Mutating a nanobody against UreE

The target is the urease accessory protein UreE from Ruminococcus.

Target sequence: MIAEKVIGNLAEITPSVELDTVKLDWFEAEKKRIRKTTTGGRDIGIAIDETLKDGDVIYLDDQLCVAVKLTSCPLLKIKVHTMQEMGRLCFEIGNRHLSLKISEDNVLIPHDAPTEKHLKNLGFSCESVIGRFDDFIVCKAHGHDHGHSHAHSHEHSHERS

Starting nanobody, numbered sequentially: QVQLVESGGGLVQAGGSLRLSCAASGFIFRYAIMAWYRQAPGKQRELVAAIGYDGDTEYADFVKGRFTISRGNAKNTVYLQMNSLSVEDTAVYYCATKMLLPGRSIYDYWGQGTQVTVSS

In silico complex, binder last:
């Protein structure tokens, strides 16, 4: 089966037919094209131009509804108390090219031990938690030469599949 | 055939409590987002509370912690525990679900309603 559009979300609507789910990690939810096997053992090709959210309905026919289920993952929760702390924290995370979720008094990132050590050395309060990473700001690679210095001396061979 | 049947309404004194139940049939209840709405005479129907298939809840601001929505998937039933009732809570209470049908149409299903009357 092929999914090309988000039809709705289980947070807002009840499916009228049998529900199957496709489990995605948070980084898979950003991909434009991916092939998966559903929880019910069905093959599905996903070609959707938007970042998928937990509960997104991506396929519907007379017999079957398929929705996204985001898996829980290790997260780092960083507590902040001021706008200045938030600004500094998000700059540090962005400089490391990490995706982040900003809340009123904290930031969540996927757990990364080197980043945890760095942030603790800067005095941030970090807590490891298990949870769903959704509604985050994607750190997309820029074109080269502008905040990305992969150009070491002479190479352009850092492009990999 | 989708059916939603509310029960547990009645007359209660201000400050009292009631527990509403909604028995559901004709659809796969464990997938459902279920909601309670209310309508007082001369007013528009308004959301009271909703509960998702995963147990997440949402409440209207006027609830102010007085009501609790819950679900019993084994019994295909959604509940509304109403505490600290006041005259302003007098209304017909409806159980509802919004269904995504084949062909991608969306249809609202409603129960018949149950009357809640709060006397001072």

All structures and changes in binding described here are computed predictions rather than measurements.

1. What do the nanobody mutations R104->G and D108->E do? In CDR3, R104 rests against target I7, while D108 has no lasting contact. Result: predicted binding is essentially unchanged, so the starting design remains the incumbent. G104 only grazes target L60 and E108 finds no partner, which suggests that the arginine's contact is dispensable.

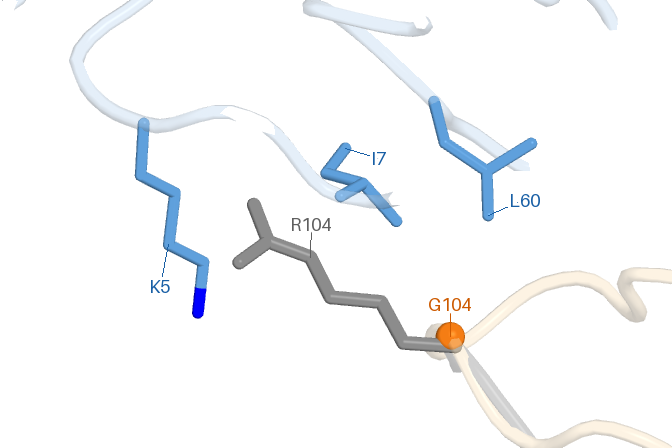
R104->G near target K5, I7 and L60, with the old side chain gray, the new one orange and target residues blue. In every panel, a dashed line is a polar contact in that particular model; only those that persist from model to model count as bonds in the text.

2. What about I33->V with E58->K? I33 in CDR1 touches target E12 and I13, and its backbone hydrogen-bonds to T14; E58 in CDR2 has no steady partner. Result: the pair outperforms in silico and becomes the incumbent. V33 keeps those contacts and adds target A11, while K58 stays unengaged. The smaller valine may fit better, though neither mutation is tested alone.

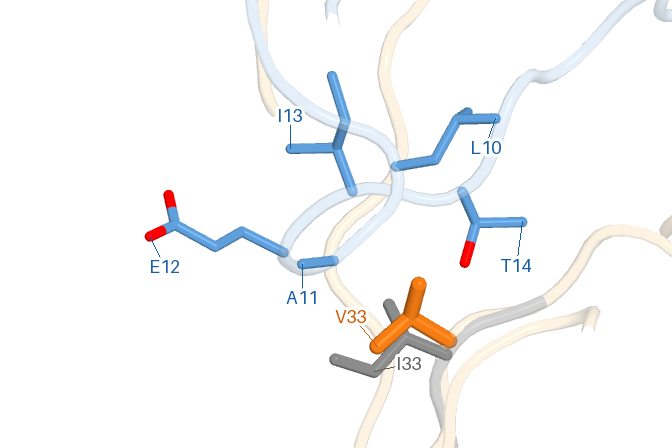
I33->V beside target residues L10 to T14.

3. How do L100->S and R104->W fare? L100 in CDR3 nestles against target I7, I13 and L60, with backbone hydrogen bonds to T14 and S16; R104 also touches target I7. Result: predicted binding is greatly reduced, and the incumbent stays. The variant cannot be placed reliably. Losing leucine's hydrophobic surface is a plausible cause, but the bulky tryptophan may contribute.

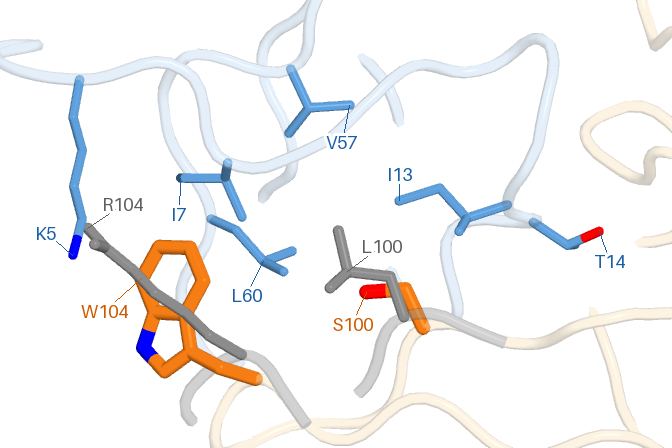
L100->S and R104->W with target I7, I13, V57 and L60.

4. What follows from Y31->N and L101->Y? Y31 in CDR1 lies against target P15, E18 and L19, hydrogen-bonding to E18 and the L19 backbone. L101 in CDR3 brushes target S16 and L60. Result: the pair is predicted to stabilize the complex and is carried forward. N31 retains only contact with target L19, but Y101 settles against target S16 and binder P102 gains target V17 and D61. A better-seated CDR3 may outweigh the lost hydrogen bonds.

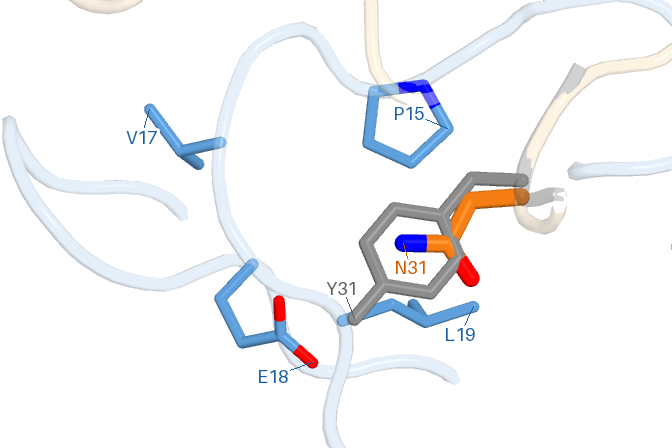
Y31->N beside target P15, V17, E18 and L19.

5. What happens with L100->H and Y101->N? L100 sits on the target's I7, I13 and L60 patch, and Y101 on target S16. Result: the variant is far less likely to bind, by the model, and is dropped. No dependable arrangement emerges. As in round 3, a polar replacement for L100 probably suits the patch poorly, although the loss of Y101 may also matter.

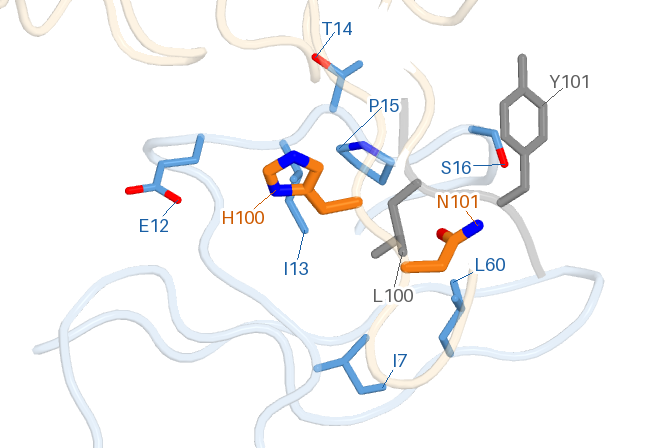
L100->H and Y101->N, overlaid on the earlier design's pose, near target I7, I13, S16 and L60.

6. What comes of V33->R and R104->L? V33 contacts target A11 through T14, while R104 touches target I7 near the similarly charged K5. Result: predicted binding is about the same, and the incumbent holds. R33 hydrogen-bonds to the target's A11 backbone but leaves I13. L104 removes the charge repulsion and keeps target I7, which binder L100 loses. Gains and losses may cancel.

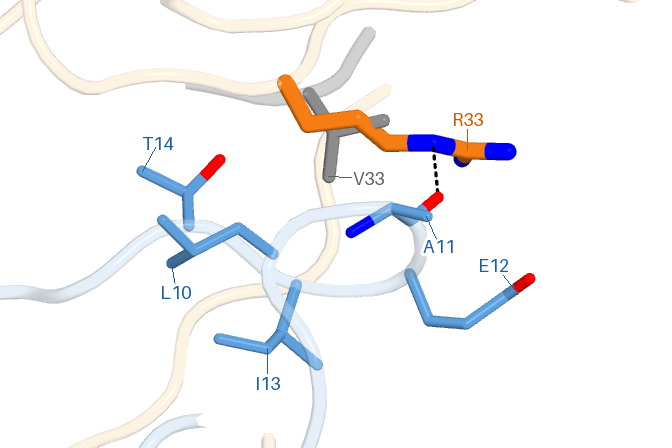
V33->R beside target residues L10 to T14.

7. How does the nanobody respond to R30->K, D56->K, P102->E and R104->Y? R30 in CDR1 and D56 in CDR2 form salt bridges with target E18 and R132, respectively. P102 touches target V17, D61 and D62, and R104 target I7. Result: the set is predicted to destabilize the complex severely and is discarded. Its placement is uncertain, but lysine near target R132 and glutamate near target D61 and D62 could both be repelled.

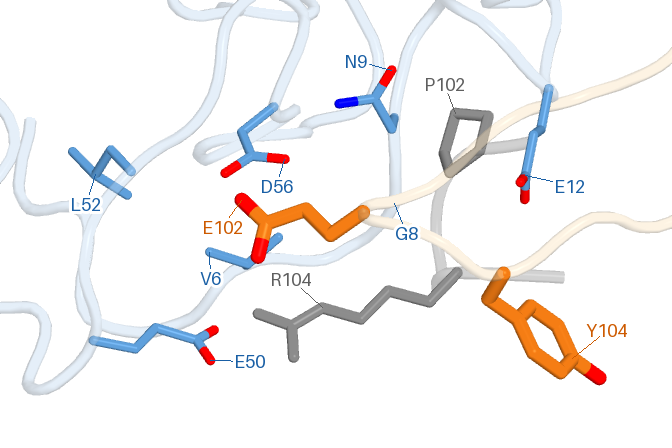
P102->E and R104->Y, overlaid on the earlier design's pose, with target V6, G8, N9 and E12.

8. What do Y53->F and P102->R bring? Y53 in CDR2 leans on target L10 and L19, and P102 on target V17, D61 and D62. Result: the pair underperforms badly in silico and is not kept. F53 holds both leucines. R102 forms a salt bridge with target D62 but gives up V17 and D61, while binder V33 loses target E12 and I13. Proline's rigidity may be worth more than the new charge pair.

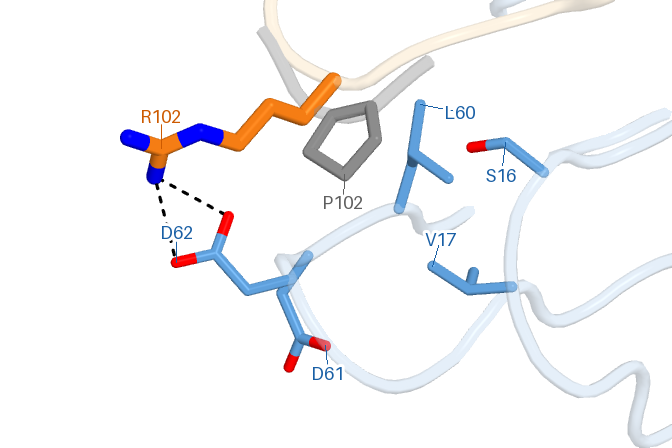
P102->R near target V17, D61 and D62.

9. And R30->T with L100->G? R30 pairs with target E18, and L100 covers target I7, I13 and L60. Result: predicted binding falls sharply, leaving the incumbent in place. The model finds no convincing complex. Threonine cannot form the salt bridge and glycine has no side chain to bury, so either could be responsible.

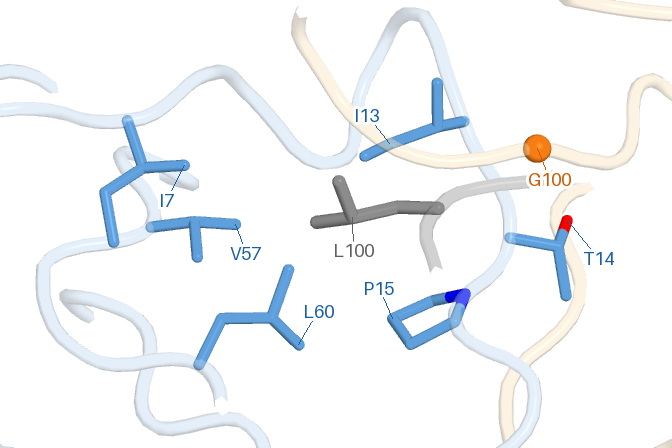
L100->G with target I7, I13, V57 and L60.

10. What is the effect of G52->T, D56->E, M99->I and G103->S? The glycines, in CDR2 and CDR3, lack steady contacts; D56 pairs with target R132, and M99 in CDR3 touches target T14 and S16. Result: predicted binding is improved, and all four join the incumbent. E56 keeps the salt bridge despite lying near target D54, and I99 keeps methionine's partners. T52 grazes target A11, S103 remains free, and binder I106 now meets target I13. Replacing flexible residues may steady the loops, but no single mutation can take the credit.

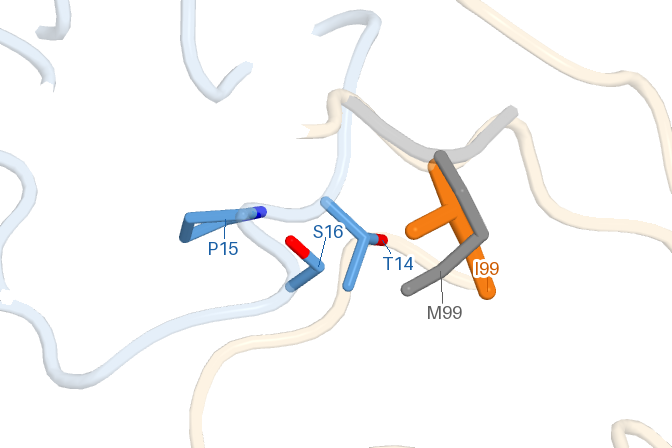
M99->I beside target T14, P15 and S16.

11. Where do F27->W and K98->G lead? F27 in CDR1 skims target T14. K98 in CDR3 lies against target I13 and shares a backbone hydrogen bond with T14. Result: by the model, the variant is much less likely to bind, and it is set aside. W27 brushes target S16, while G98 keeps only the backbone bond. Binder I28, R30 and N31 lose target V17, E18 and P15, respectively, suggesting that CDR1 shifts.

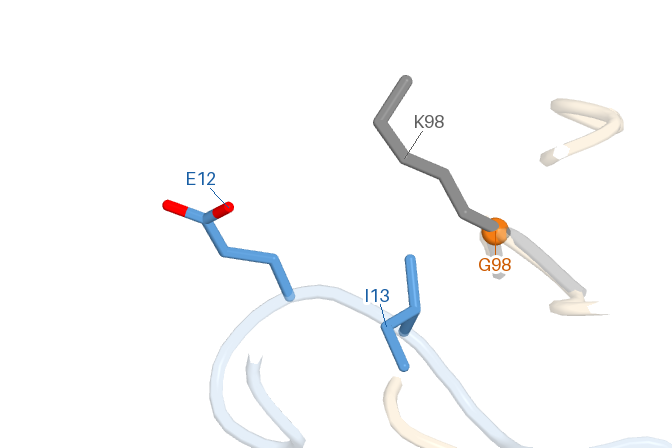
K98->G near target E12 and I13.

12. What if the mutations are F27->Y and R30->Y? F27 lightly touches target T14, and R30 bridges to target E18. Result: this pair underperforms in silico, so the incumbent stands. Y27 grazes target S16, Y30 has no stable partner, and binder I28 and N31 lose their packing. The missing salt bridge is a likely factor, though both rounds that alter F27 disturb CDR1.

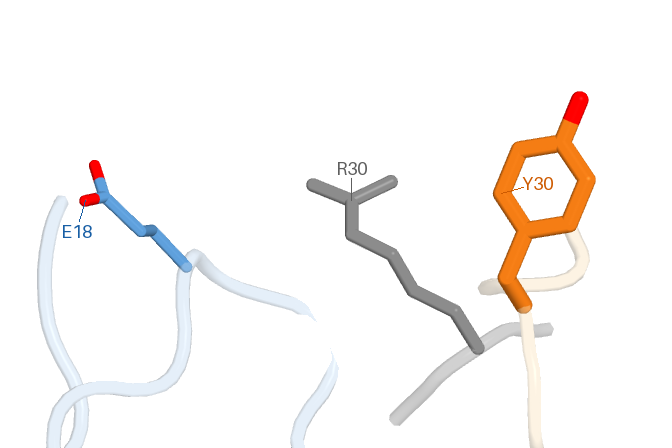
R30->Y with target E18.

13. How do A32->L, V33->I, E56->Q and R104->G play out? A32 in CDR1 touches target T14, V33 target A11 through T14, and R104 target I7; E56 pairs with target R132. Result: predicted binding is reduced, and none is retained. L32, Q56 and G104 make only glancing contacts, and I33 loses target A11 and E12. Binder N31 trades its packing for hydrogen bonds to the target backbone. Looser packing and the lost salt bridge may both count.

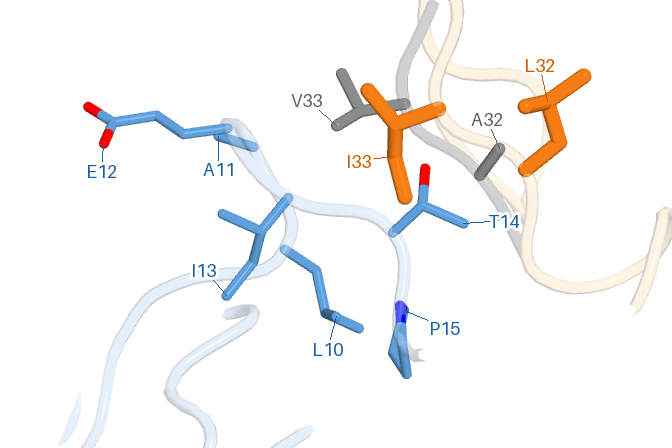
V33->I and A32->L along target residues L10 to P15.

14. What about N31->M, K98->H, P102->Y and R104->V? N31 touches target P15 and L19, K98 target I13 and T14, P102 target V17, D61 and D62, and R104 target I7. Result: the combination is predicted to destabilize the complex greatly and is dropped. M31 adds target E18 and Y102 swaps target V17 for L60, but H98 loses target I13 and V104 hardly reaches I7. The binder's I28 contact and R30 salt bridge also vanish, losses that probably outweigh the gains.

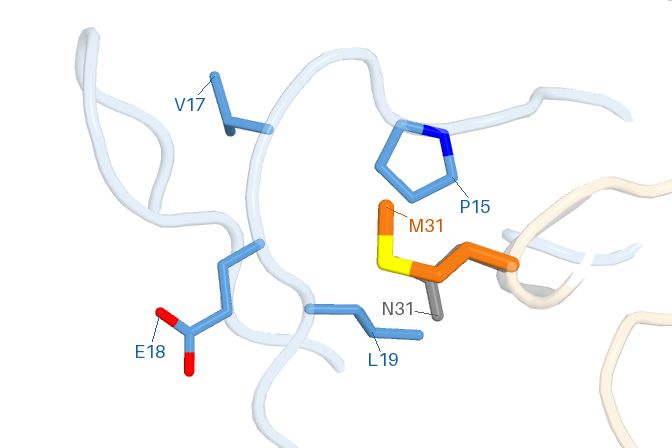
N31->M beside target P15, V17, E18 and L19.

15. What changes with D54->L and I99->R? Binder D54 in CDR2 forms a salt bridge with target K69, close to the target's own D54. I99 rests on target T14 and S16. Result: predicted binding is heavily reduced, and the incumbent remains. L54 scarcely meets target K69, R99 loses target T14, and CDR1 lets go of target P15, V17 and E18. Relieving the repulsion between the aspartates apparently cannot compensate.

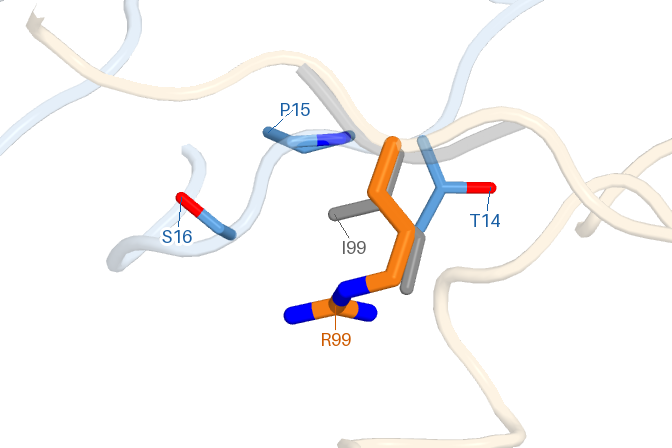
I99->R beside target T14, P15 and S16.

16. How do Y53->M, E56->Q, I99->Q and I106->Y compare? Y53 covers target L10 and L19, E56 pairs with target R132, I99 touches target T14 and S16, and I106 in CDR3 meets target I13. Result: the variant underperforms by a wide margin in silico and is discarded. Y106 adds a hydrogen bond to the target's I7 backbone, but M53, Q56 and Q99 lose target L10, R132 and S16, respectively. Those losses together probably explain the drop.

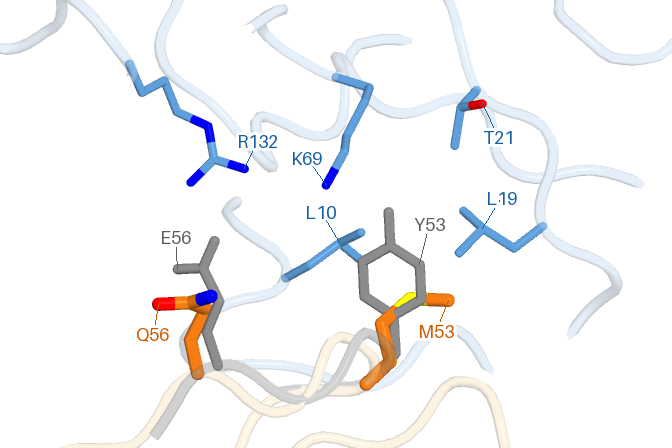
Y53->M and E56->Q with target L10, L19, K69 and R132.

17. What do V33->Y, Y53->F, I99->Q and Y107->K do? V33 contacts target A11 through T14, Y53 target L10 and L19, and I99 target T14 and S16. Y107 in CDR3 has no regular partner. Result: the variant is less likely to bind, by the model, and is not adopted. Y33 and F53 preserve their contacts, Q99 loses target S16, and binder E56 gains a salt bridge with target K69. These contacts do not clearly explain the decline.

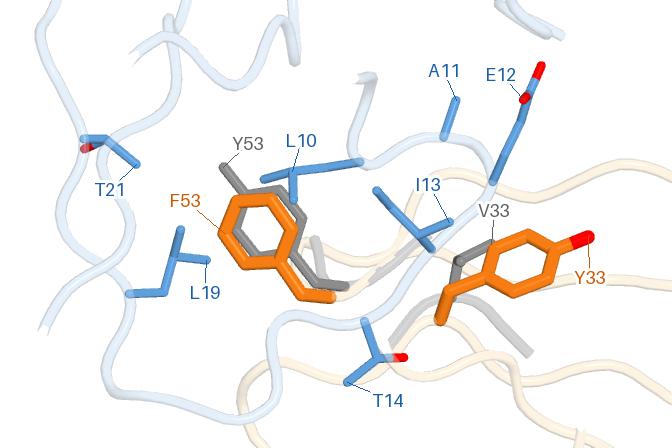
V33->Y and Y53->F near target residues L10 to T14 and L19.

The best design comes from round 10 and far outperforms the start in silico. It carries Y31->N, I33->V, G52->T, D56->E, E58->K, M99->I, L101->Y and G103->S.

Final sequence: QVQLVESGGGLVQAGGSLRLSCAASGFIFRNAVMAWYRQAPGKQRELVAAITYDGETKYADFVKGRFTISRGNAKNTVYLQMNSLSVEDTAVYYCATKILYPSRSIYDYWGQGTQVTVSS

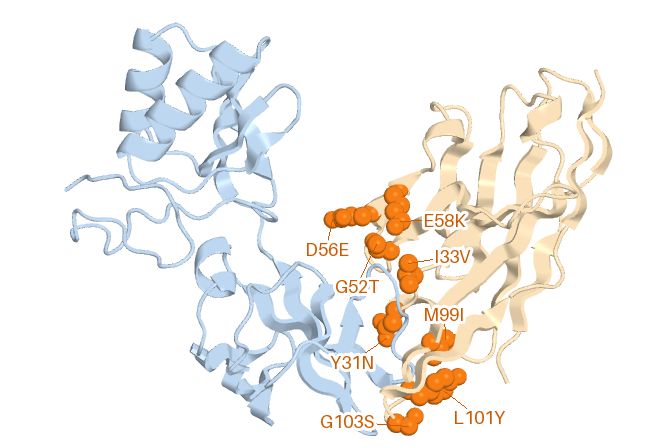
The final complex, with the target pale blue, the nanobody pale orange and side chains that differ from the start as orange spheres.

What does UreE want from a binder? The predictions favor one that grips the target loop from L10 to S16, using backbone hydrogen bonds from binder positions 33, 98 and 100. In CDR3, they favor leucine at 100 against target I13 and L60, a hydrophobic side chain at 99, lysine's long stem at 98 and proline at 102. Elsewhere they prefer compact residues at 31 to 33 and an aromatic ring at 53 across target L10 and L19. Complementary charges complete the modelled site: arginine at 30 for target E18, and acidic residues at 54 and 56 for target K69 and R132.

Binder position 104 appears tolerant. Because the mutations come in groups, each preference is an inference, but the predictions argue against polar residues at 99 or 100, glycine at 98 or 100, and new contacts gained at the cost of P102, the CDR1 packing or the salt bridges.